# A nanobody against acylphosphatase

Acylphosphatase, the target: MTRRVRALVSGDVQGVGYRWFVRGRAQERGLGGSATNLADGRVEVVLEGPDDDVLAVLRGLTGPDAAGRPTGADVVDEDPQSESGFRTG

The starting nanobody, the binder: QVQLQESGGGLVQAGGSLKLSCTASGLSIRYHTMGWFRQIARKKREFVASIDGDDGSTNYLDSVKGRFIISRDDAKNTLYLQMNSLKPEDTAVYYCAAVFTVVYPRDPRDYTYWGQGTQVTVSS

The predicted pose of the binder on its target:
């Protein structure tokens, strides 16, 4: 089952390699999406792909191996967009 | 938009049972810790039960343990609270709540999304 989620990740997550960390984890599982620095200091992460793979990457977004110091995330569902590849911005 | 909608509340005699439901839209309950809280008039919201989104582990308020059962159906995106052996002191508005990551599932301040509540009234 294909899922798309948007996570707004809080903490010390900009300028610390966090977007590259997310890209690596998404690419390991072949997920589409993006990781984008927001003006308010959060990183917006979009993940699209198989449900179990999306969950695995989501669990790691605030985990001990994450770059920087993420402190939490606000995670919502979106309709799938058939997105392939992973972008950073 | 995220929405949590409770249902199943009502009036029941002491010793009876009710099953509450909370249907989510805009988020997947599978990814979240889900909780039930209750509020008796003019008091703070009291933790009732939670189910962890990762490993499914449950927590209960001591006074409801053995009487209430939290569960969920990920396919229906619906959280449940089976309430048995109801007592007048269980009378309250019951709220469904969701959070992605939580250290203390009993603290209502840690939950991000809330339902509007459903009234449960237990008559003696």
């Amino acid at each position: 089952m294909t899922r798309r989620v948007r996570a707004l990740v809080s903490g010390d997550v900009q300028g610390v390699g966090y977007r590259w960390f997310v890209r690596g984890r998404a690419q390991e599982r072949g997920l589409g999406g993006s990781a984008t620095n927001l003006a308010d200091g959060r990183v917006e992460v979009v993940l699209e792909g198989p449900d179990d793979d999306v969950l695995a990457v989501l669990r790691g977004l605030t985990g001990p191996d994450a770059a920087g110091r993420p402190t939490g995330a606000d995670v919502v569902d979106e309709d799938p967009q058939s997105e392939s590849g992973f972008r950073t911005g | 938009q995220v929405q949590l909608q409770e249902s199943g509340g009502g009036l029941v005699q002491a010793g009876g049972s009710l099953k509450l439901s909370c249907t989510a839209s805009g988020l997947s309950i599978r990814y979240h810790t889900m909780g039930w809280f209750r509020q008796i008039a003019r008091k703070k919201r009291e933790f009732v039960a939670s189910i962890d989104g990762d490993d499914g582990s449950t927590n209960y308020l001591d006074s409801v343990k053995g009487r209430f059962i939290i569960s969920r159906d990920d396919a229906k995106n619906t959280l449940y609270l089976q309430m048995n052996s109801l007592k007048p002191e269980d009378t309250a508005v019951y709220y469904c709540a969701a959070v992605f990551t939580v250290v203390y599932p009993r603290d209502p301040r840690d939950y991000t999304y809330w339902g509007q509540g459903t009234q449960v009234t237990v008559s003696s």

All structures and binding effects described here were inferred by computation, and none was measured.

## CDR1 positions 30 and 31

The first round made the replacement Y31->K in the binder (numbered sequentially along its chain), and it came out far behind the starting design in the prediction. Y31, in CDR1, had packed against target V5, L55 and L58, hydrogen bonded to target D51 and made a backbone-mediated hydrogen bond with target R59. The lysine variant had no reliable pose, so its contacts could not be read. A flexible, charged chain is probably a poor substitute for a ring on such a hydrophobic patch.

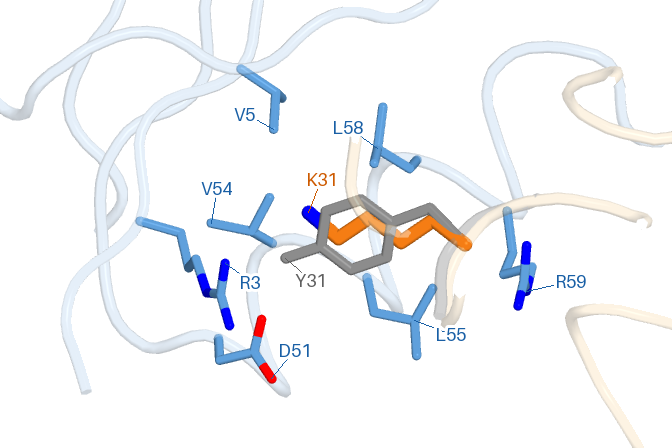
Y31->K laid onto the earlier pose near target V5, L55 and L58, with the old side chain gray, the new one orange and target residues blue, as in all close-ups. In every panel, a dashed line is a polar contact in that particular model; only those that persist from model to model count as bonds in the text.

With R30->N, also in CDR1, the modelled interface deteriorated. Binder R30 had formed salt bridges with target D51 and D52, and the variant could not be placed with confidence. Asparagine is shorter and neutral, so the loss of reach and charge beside two aspartates is a likely cause.

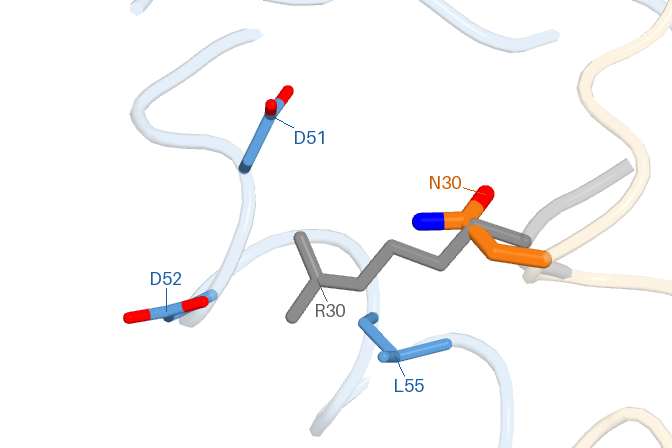
R30->N with target D51, D52 and L55.

Y31->Q was predicted to destabilize the complex greatly, and again no dependable pose emerged. Glutamine can hydrogen bond and carries no charge, which suggests that lysine's charge had not been the whole problem: both lack the broad ring that lay on target V5, L55 and L58. The starting sequence remained the working design.

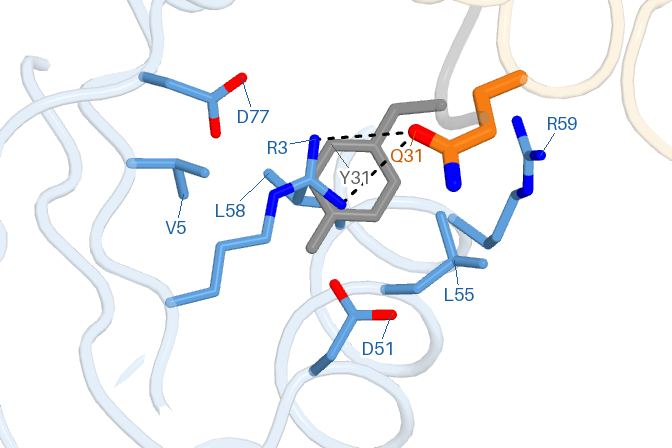
Y31->Q with target V5, D51, L55, L58 and R59.

## Around target R59 and D74

The next round combined D54->I in CDR2 with T112->E in CDR3, and predicted binding improved. Binder D54 had both packed against target R59 and formed a salt bridge with it; isoleucine kept only the packing, to which the aliphatic part of an arginine is well suited. Binder T112 had only grazed target D74, and glutamate now put a like charge near it.

Neither local change obviously explains a gain, but the whole pose also shifted. Binder G26 lost its backbone hydrogen bond with target D77. Binder S28 gave up its bond to target R3 and rearranged along the target strand, pairing backbone to backbone with V75, packing on V76 and hydrogen bonding to the backbone of D77. This new fit may have been the benefit, though neither replacement can be credited alone. Both entered the working design.

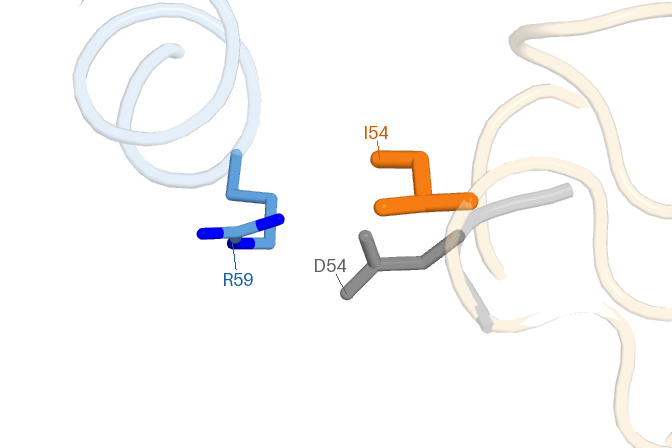
D54->I beside target R59, with the old binder laid onto the new pose.

L27->D, in CDR1, came out behind the working design in the prediction. The leucine had only brushed target V75 and V76, whereas the aspartate brought a negative charge close to target D74. Neighboring binder S28 lost its contacts with target V75, V76 and D77, and binder R30 came near the like charge of target R3. Repulsion may have contributed, as may the loss of a leucine that shaped the loop.

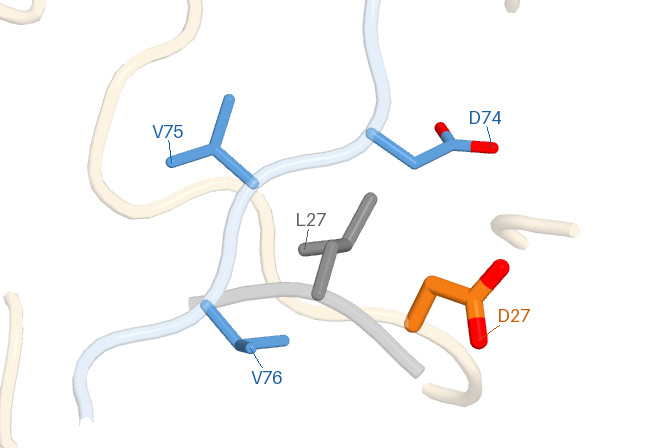
L27->D with target D74, V75 and V76.

The modelled interface improved with T101->R in CDR3, and this replacement was carried forward. Threonine had made glancing contact with target T62, and arginine reached target R59 as well, though it touched both only lightly. These contacts do not explain the gain.

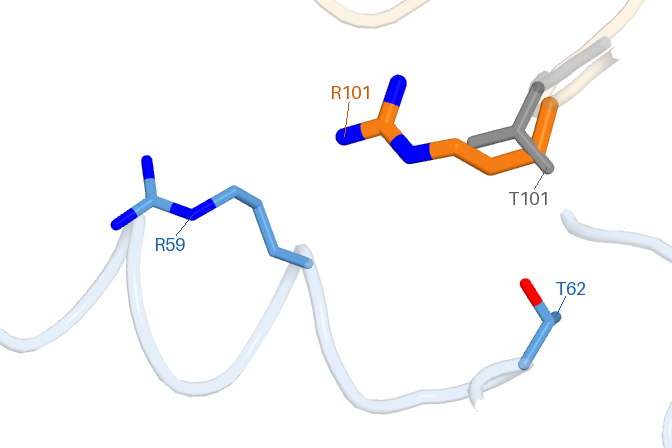
T101->R with target R59 and T62.

Y104->N, further along CDR3, left predicted binding essentially unchanged. Neither residue made a lasting contact with the target, which fits a position outside the interface. The working design kept its tyrosine.

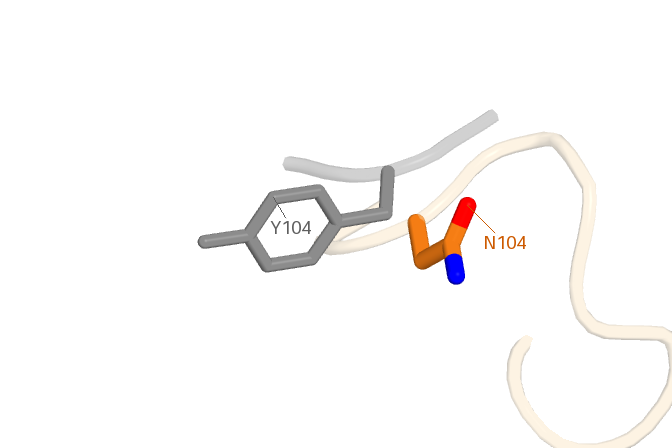
Y104->N, with no target residue close enough to be drawn.

## The hydrophobic patch and the neighboring strand

Y31->K was tried again, now on the updated working design, and predicted binding was sharply reduced. In this pose binder Y31 hydrogen bonded to target R3 and D77 and packed on target V5, L55, L58, V75 and D77. The lysine variant once more lacked a credible pose. The tyrosine's polar partners had changed while the hydrophobic patch stayed beneath it, pointing to ring packing as the common requirement.

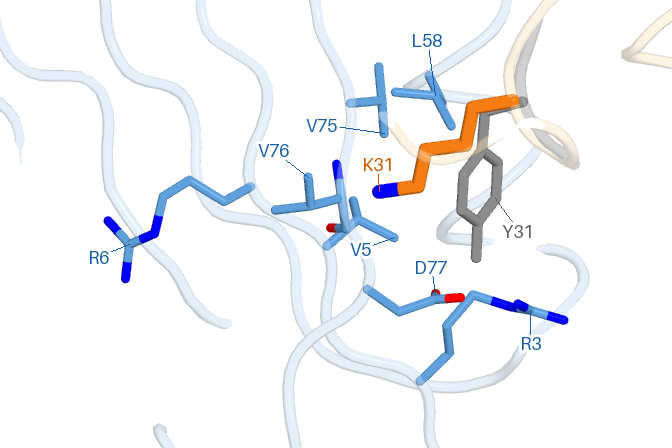
Y31->K laid onto the earlier pose, with target R3, V5, L58, V75 and D77.

F100->W, in CDR3, was predicted to stabilize the complex. Phenylalanine had packed on target L58, T62, A73 and V75. Tryptophan kept all of these, extended to target G72 and added a hydrogen bond to T62, although binder Y31 lost its packing on target L55. The indole offers both a larger surface and an NH donor, which plausibly suits a hydrophobic site with a threonine at its edge. W100 joined the working design.

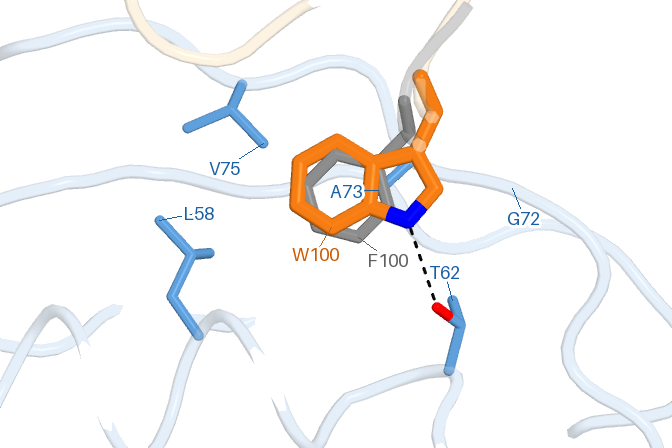
F100->W with target L58, T62, G72, A73 and V75.

With S28->T in CDR1, the modelled interface deteriorated. Threonine reproduced serine's contacts with target V75, V76 and D77, and the differences lay nearby. Binder R30 lost a salt bridge it had by then formed with target D77, and binder H32 stopped packing on target D74, while binder L27 gained packing on D74 and Y31 regained target L55. The added methyl group may have nudged the loop into a less favorable arrangement.

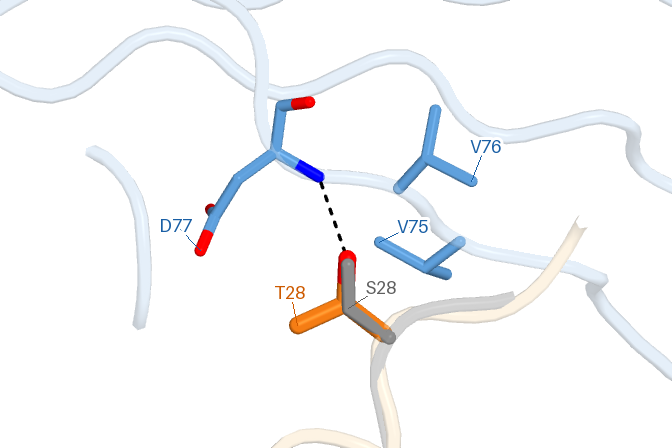
S28->T with target V75, V76 and D77.

Y31->Q, repeated on the design carrying W100, came out far behind in the prediction. The tyrosine had been bonded to target R3 and D77 while packing on target V5, L58, V75 and D77; with glutamine, the binder's placement was uncertain. An amide apparently could not stand in for the ring in this pose either.

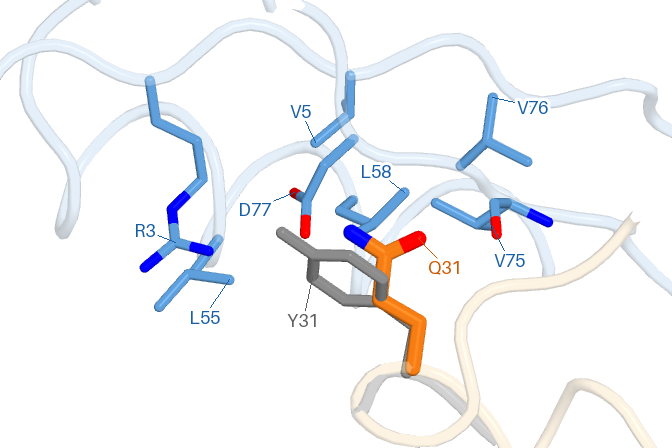
Y31->Q laid onto the earlier pose, with target R3, V5, L58, V75 and D77.

Predicted binding fell steeply with S28->M. Serine had held CDR1 against target V75, V76 and D77, and the methionine variant gave no trustworthy pose. Methionine is longer and has no hydroxyl. Taken with the threonine result, this suggests that the position has little room for anything larger than serine.

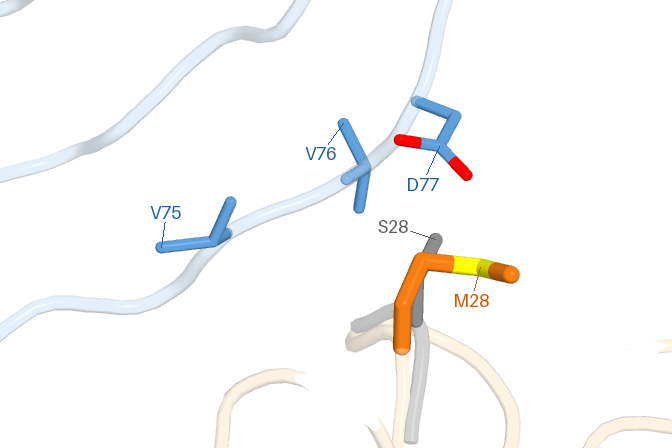
S28->M with target V75, V76 and D77.

L27->M was predicted to destabilize the complex severely, leaving no well-defined pose. Since binder L27 made only faint contact with target V75 and V76, its contacts do not account for so large an effect from a conservative replacement. The branched leucine might instead support the shape of CDR1, a role that aspartate would not have filled either.

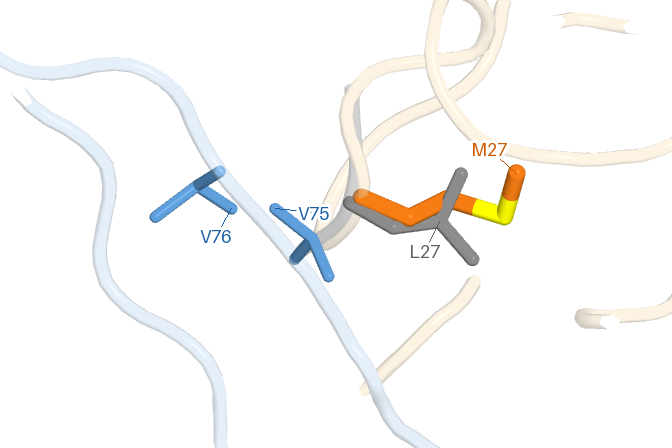
L27->M with target V75 and V76.

W100->Y came out behind in the prediction. Tyrosine still packed on target T62, A73 and V75 and made a hydrogen bond to the backbone of target L58, and binder Y31 recovered its contact with target L55. However, tryptophan's packing on L58 and G72 and its hydrogen bond to T62 were gone. With both phenylalanine and tyrosine trailing it, the larger indole seemed to cover this site best, and W100 stayed.

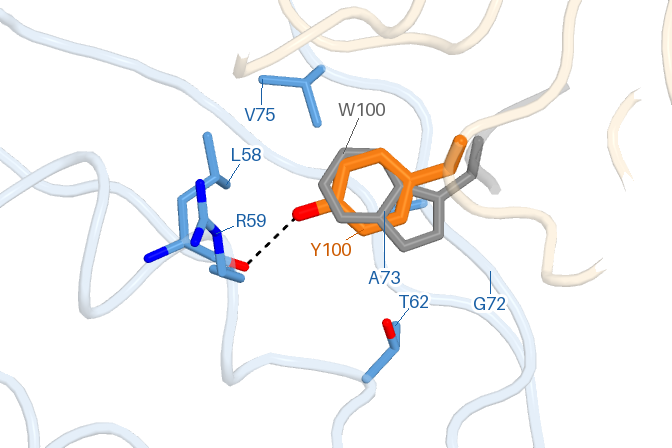
W100->Y with target L58, T62, G72, A73 and V75.

## Contacts along CDR1 and CDR3

L27->K and R30->E were made together, and the modelled interface deteriorated greatly. Binder L27 had lain lightly against target V75 and V76, while binder R30 formed a salt bridge with target D77 despite sitting near target R3. No reliable pose was found. Reversing the charge at position 30 could have turned attraction to D77 into repulsion, but other replacements of L27 had been costly alone, so the loss cannot be assigned to either change.

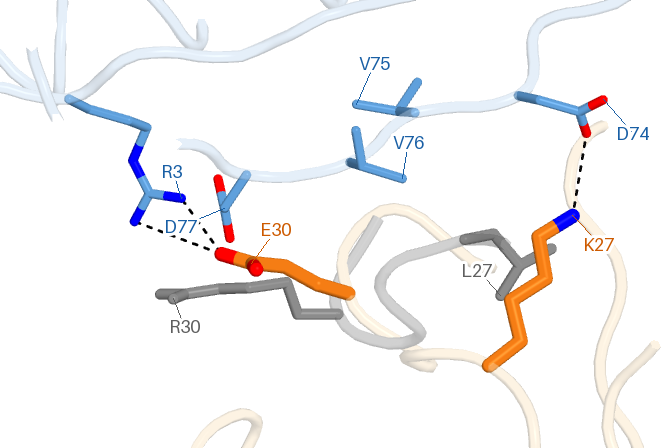
L27->K and R30->E with target R3, D74, V75, V76 and D77.

R101->W strongly reduced predicted binding. In the working design, binder R101 now packed on target R59 and hydrogen bonded to its backbone. Tryptophan kept no stable contact with the target, and binder R30 lost its salt bridge with target D77, although Y31 regained target L55. A long, flexible donor can probably reach that backbone in a way that neither a rigid indole nor the original short threonine could.

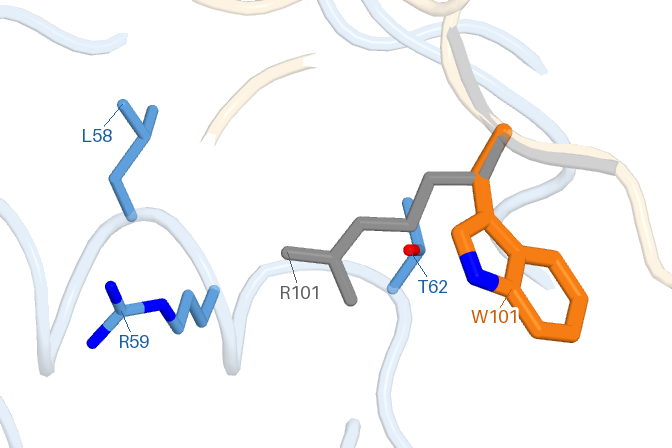
R101->W with target L58, R59 and T62.

Y31->S was predicted to destabilize the complex greatly, and the variant could not be positioned reliably. Serine retains a hydroxyl, but it is likely too short to reach target R3 and D77 or to cover target V5, L58 and V75 as the tyrosine did.

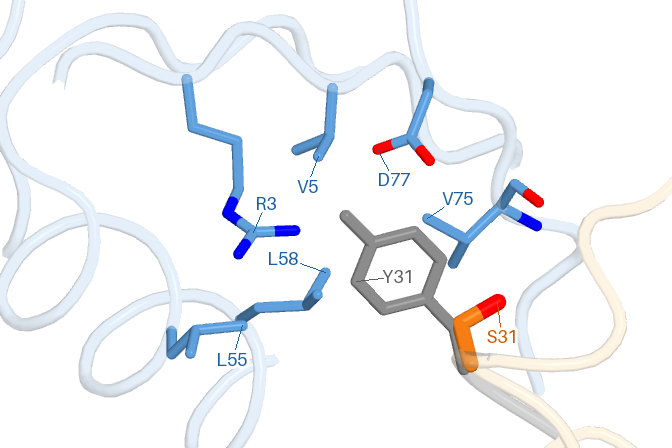
Y31->S laid onto the earlier pose, with target R3, V5, L58, V75 and D77.

The pair R30->Q and H32->I came out far behind in the prediction, with no convincing pose. Binder H32 had packed on target D74 and V75 and hydrogen bonded to the backbone of V75. Isoleucine has no side-chain group for such a bond, and glutamine lacks the charge that paired R30 with target D77. Either loss, or both, may have been responsible.

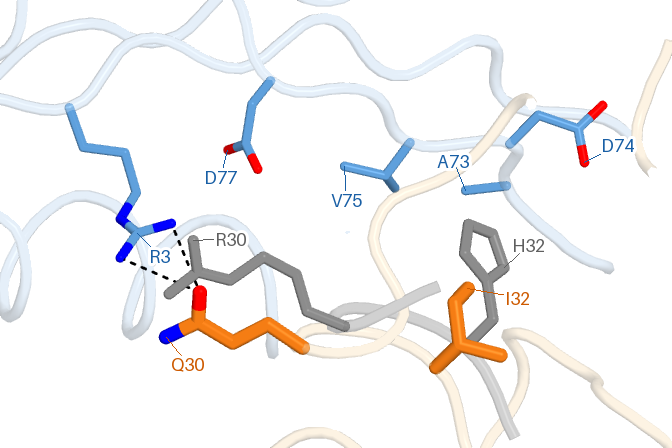
R30->Q and H32->I with target R3, D74, V75 and D77.

With Y113->E in CDR3, predicted binding was much reduced. The tyrosine had packed on target D74 and hydrogen bonded to it. Glutamate offered only a like charge there, next to binder E112, and new packing of binder framework residue V2 on D74 did not compensate. Exchanging a donor and its ring for another carboxylate probably made this corner too acidic.

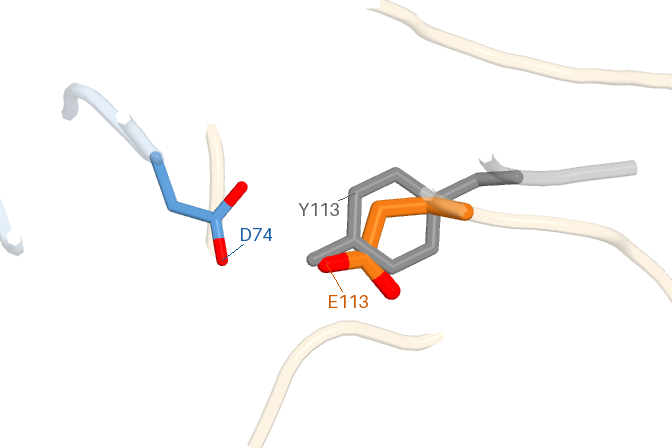
Y113->E with target D74.

## The interface as a whole

The best design was the working design reached with F100->W, which also carried D54->I, T112->E and T101->R. It came out far ahead of the start in the prediction, with moderate confidence in its modelled interface.

Its sequence: QVQLQESGGGLVQAGGSLKLSCTASGLSIRYHTMGWFRQIARKKREFVASIDGIDGSTNYLDSVKGRFIISRDDAKNTLYLQMNSLKPEDTAVYYCAAVWRVVYPRDPRDYEYWGQGTQVTVSS

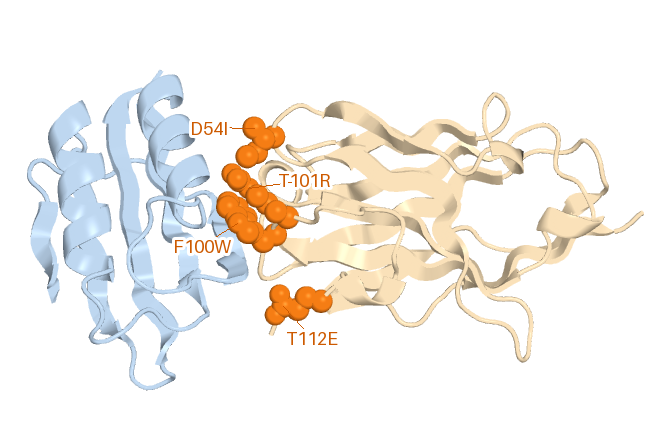
The whole final complex, with the target pale blue, the binder pale orange and the side chains that differ from the start as orange spheres.

The predictions favor a binder that covers the target's hydrophobic patch with aromatic rings: tyrosine at binder position 31, over target V5, L58 and V75 and bonded to R3 and D77, and tryptophan at 100, spanning target L58 to G72 and bonded to T62. Along the target strand from D74 to D77, they favor a small serine at binder position 28, arginine at 30 to pair with D77, and tyrosine at 113 to bond with D74. Binder H32 also bonds to this strand, though it was never replaced alone. Beside target R59, they favor a long, flexible donor such as arginine at binder position 101. Binder I54 and E112 are supported only as a pair.

The changes to avoid, on the same computed evidence, are non-aromatic polar residues at binder position 31, smaller rings at 100, extra bulk at 28, loss of the positive charge at 30, tryptophan at 101 and an acid at 113. Binder L27 is also best kept, even though it scarcely meets the target.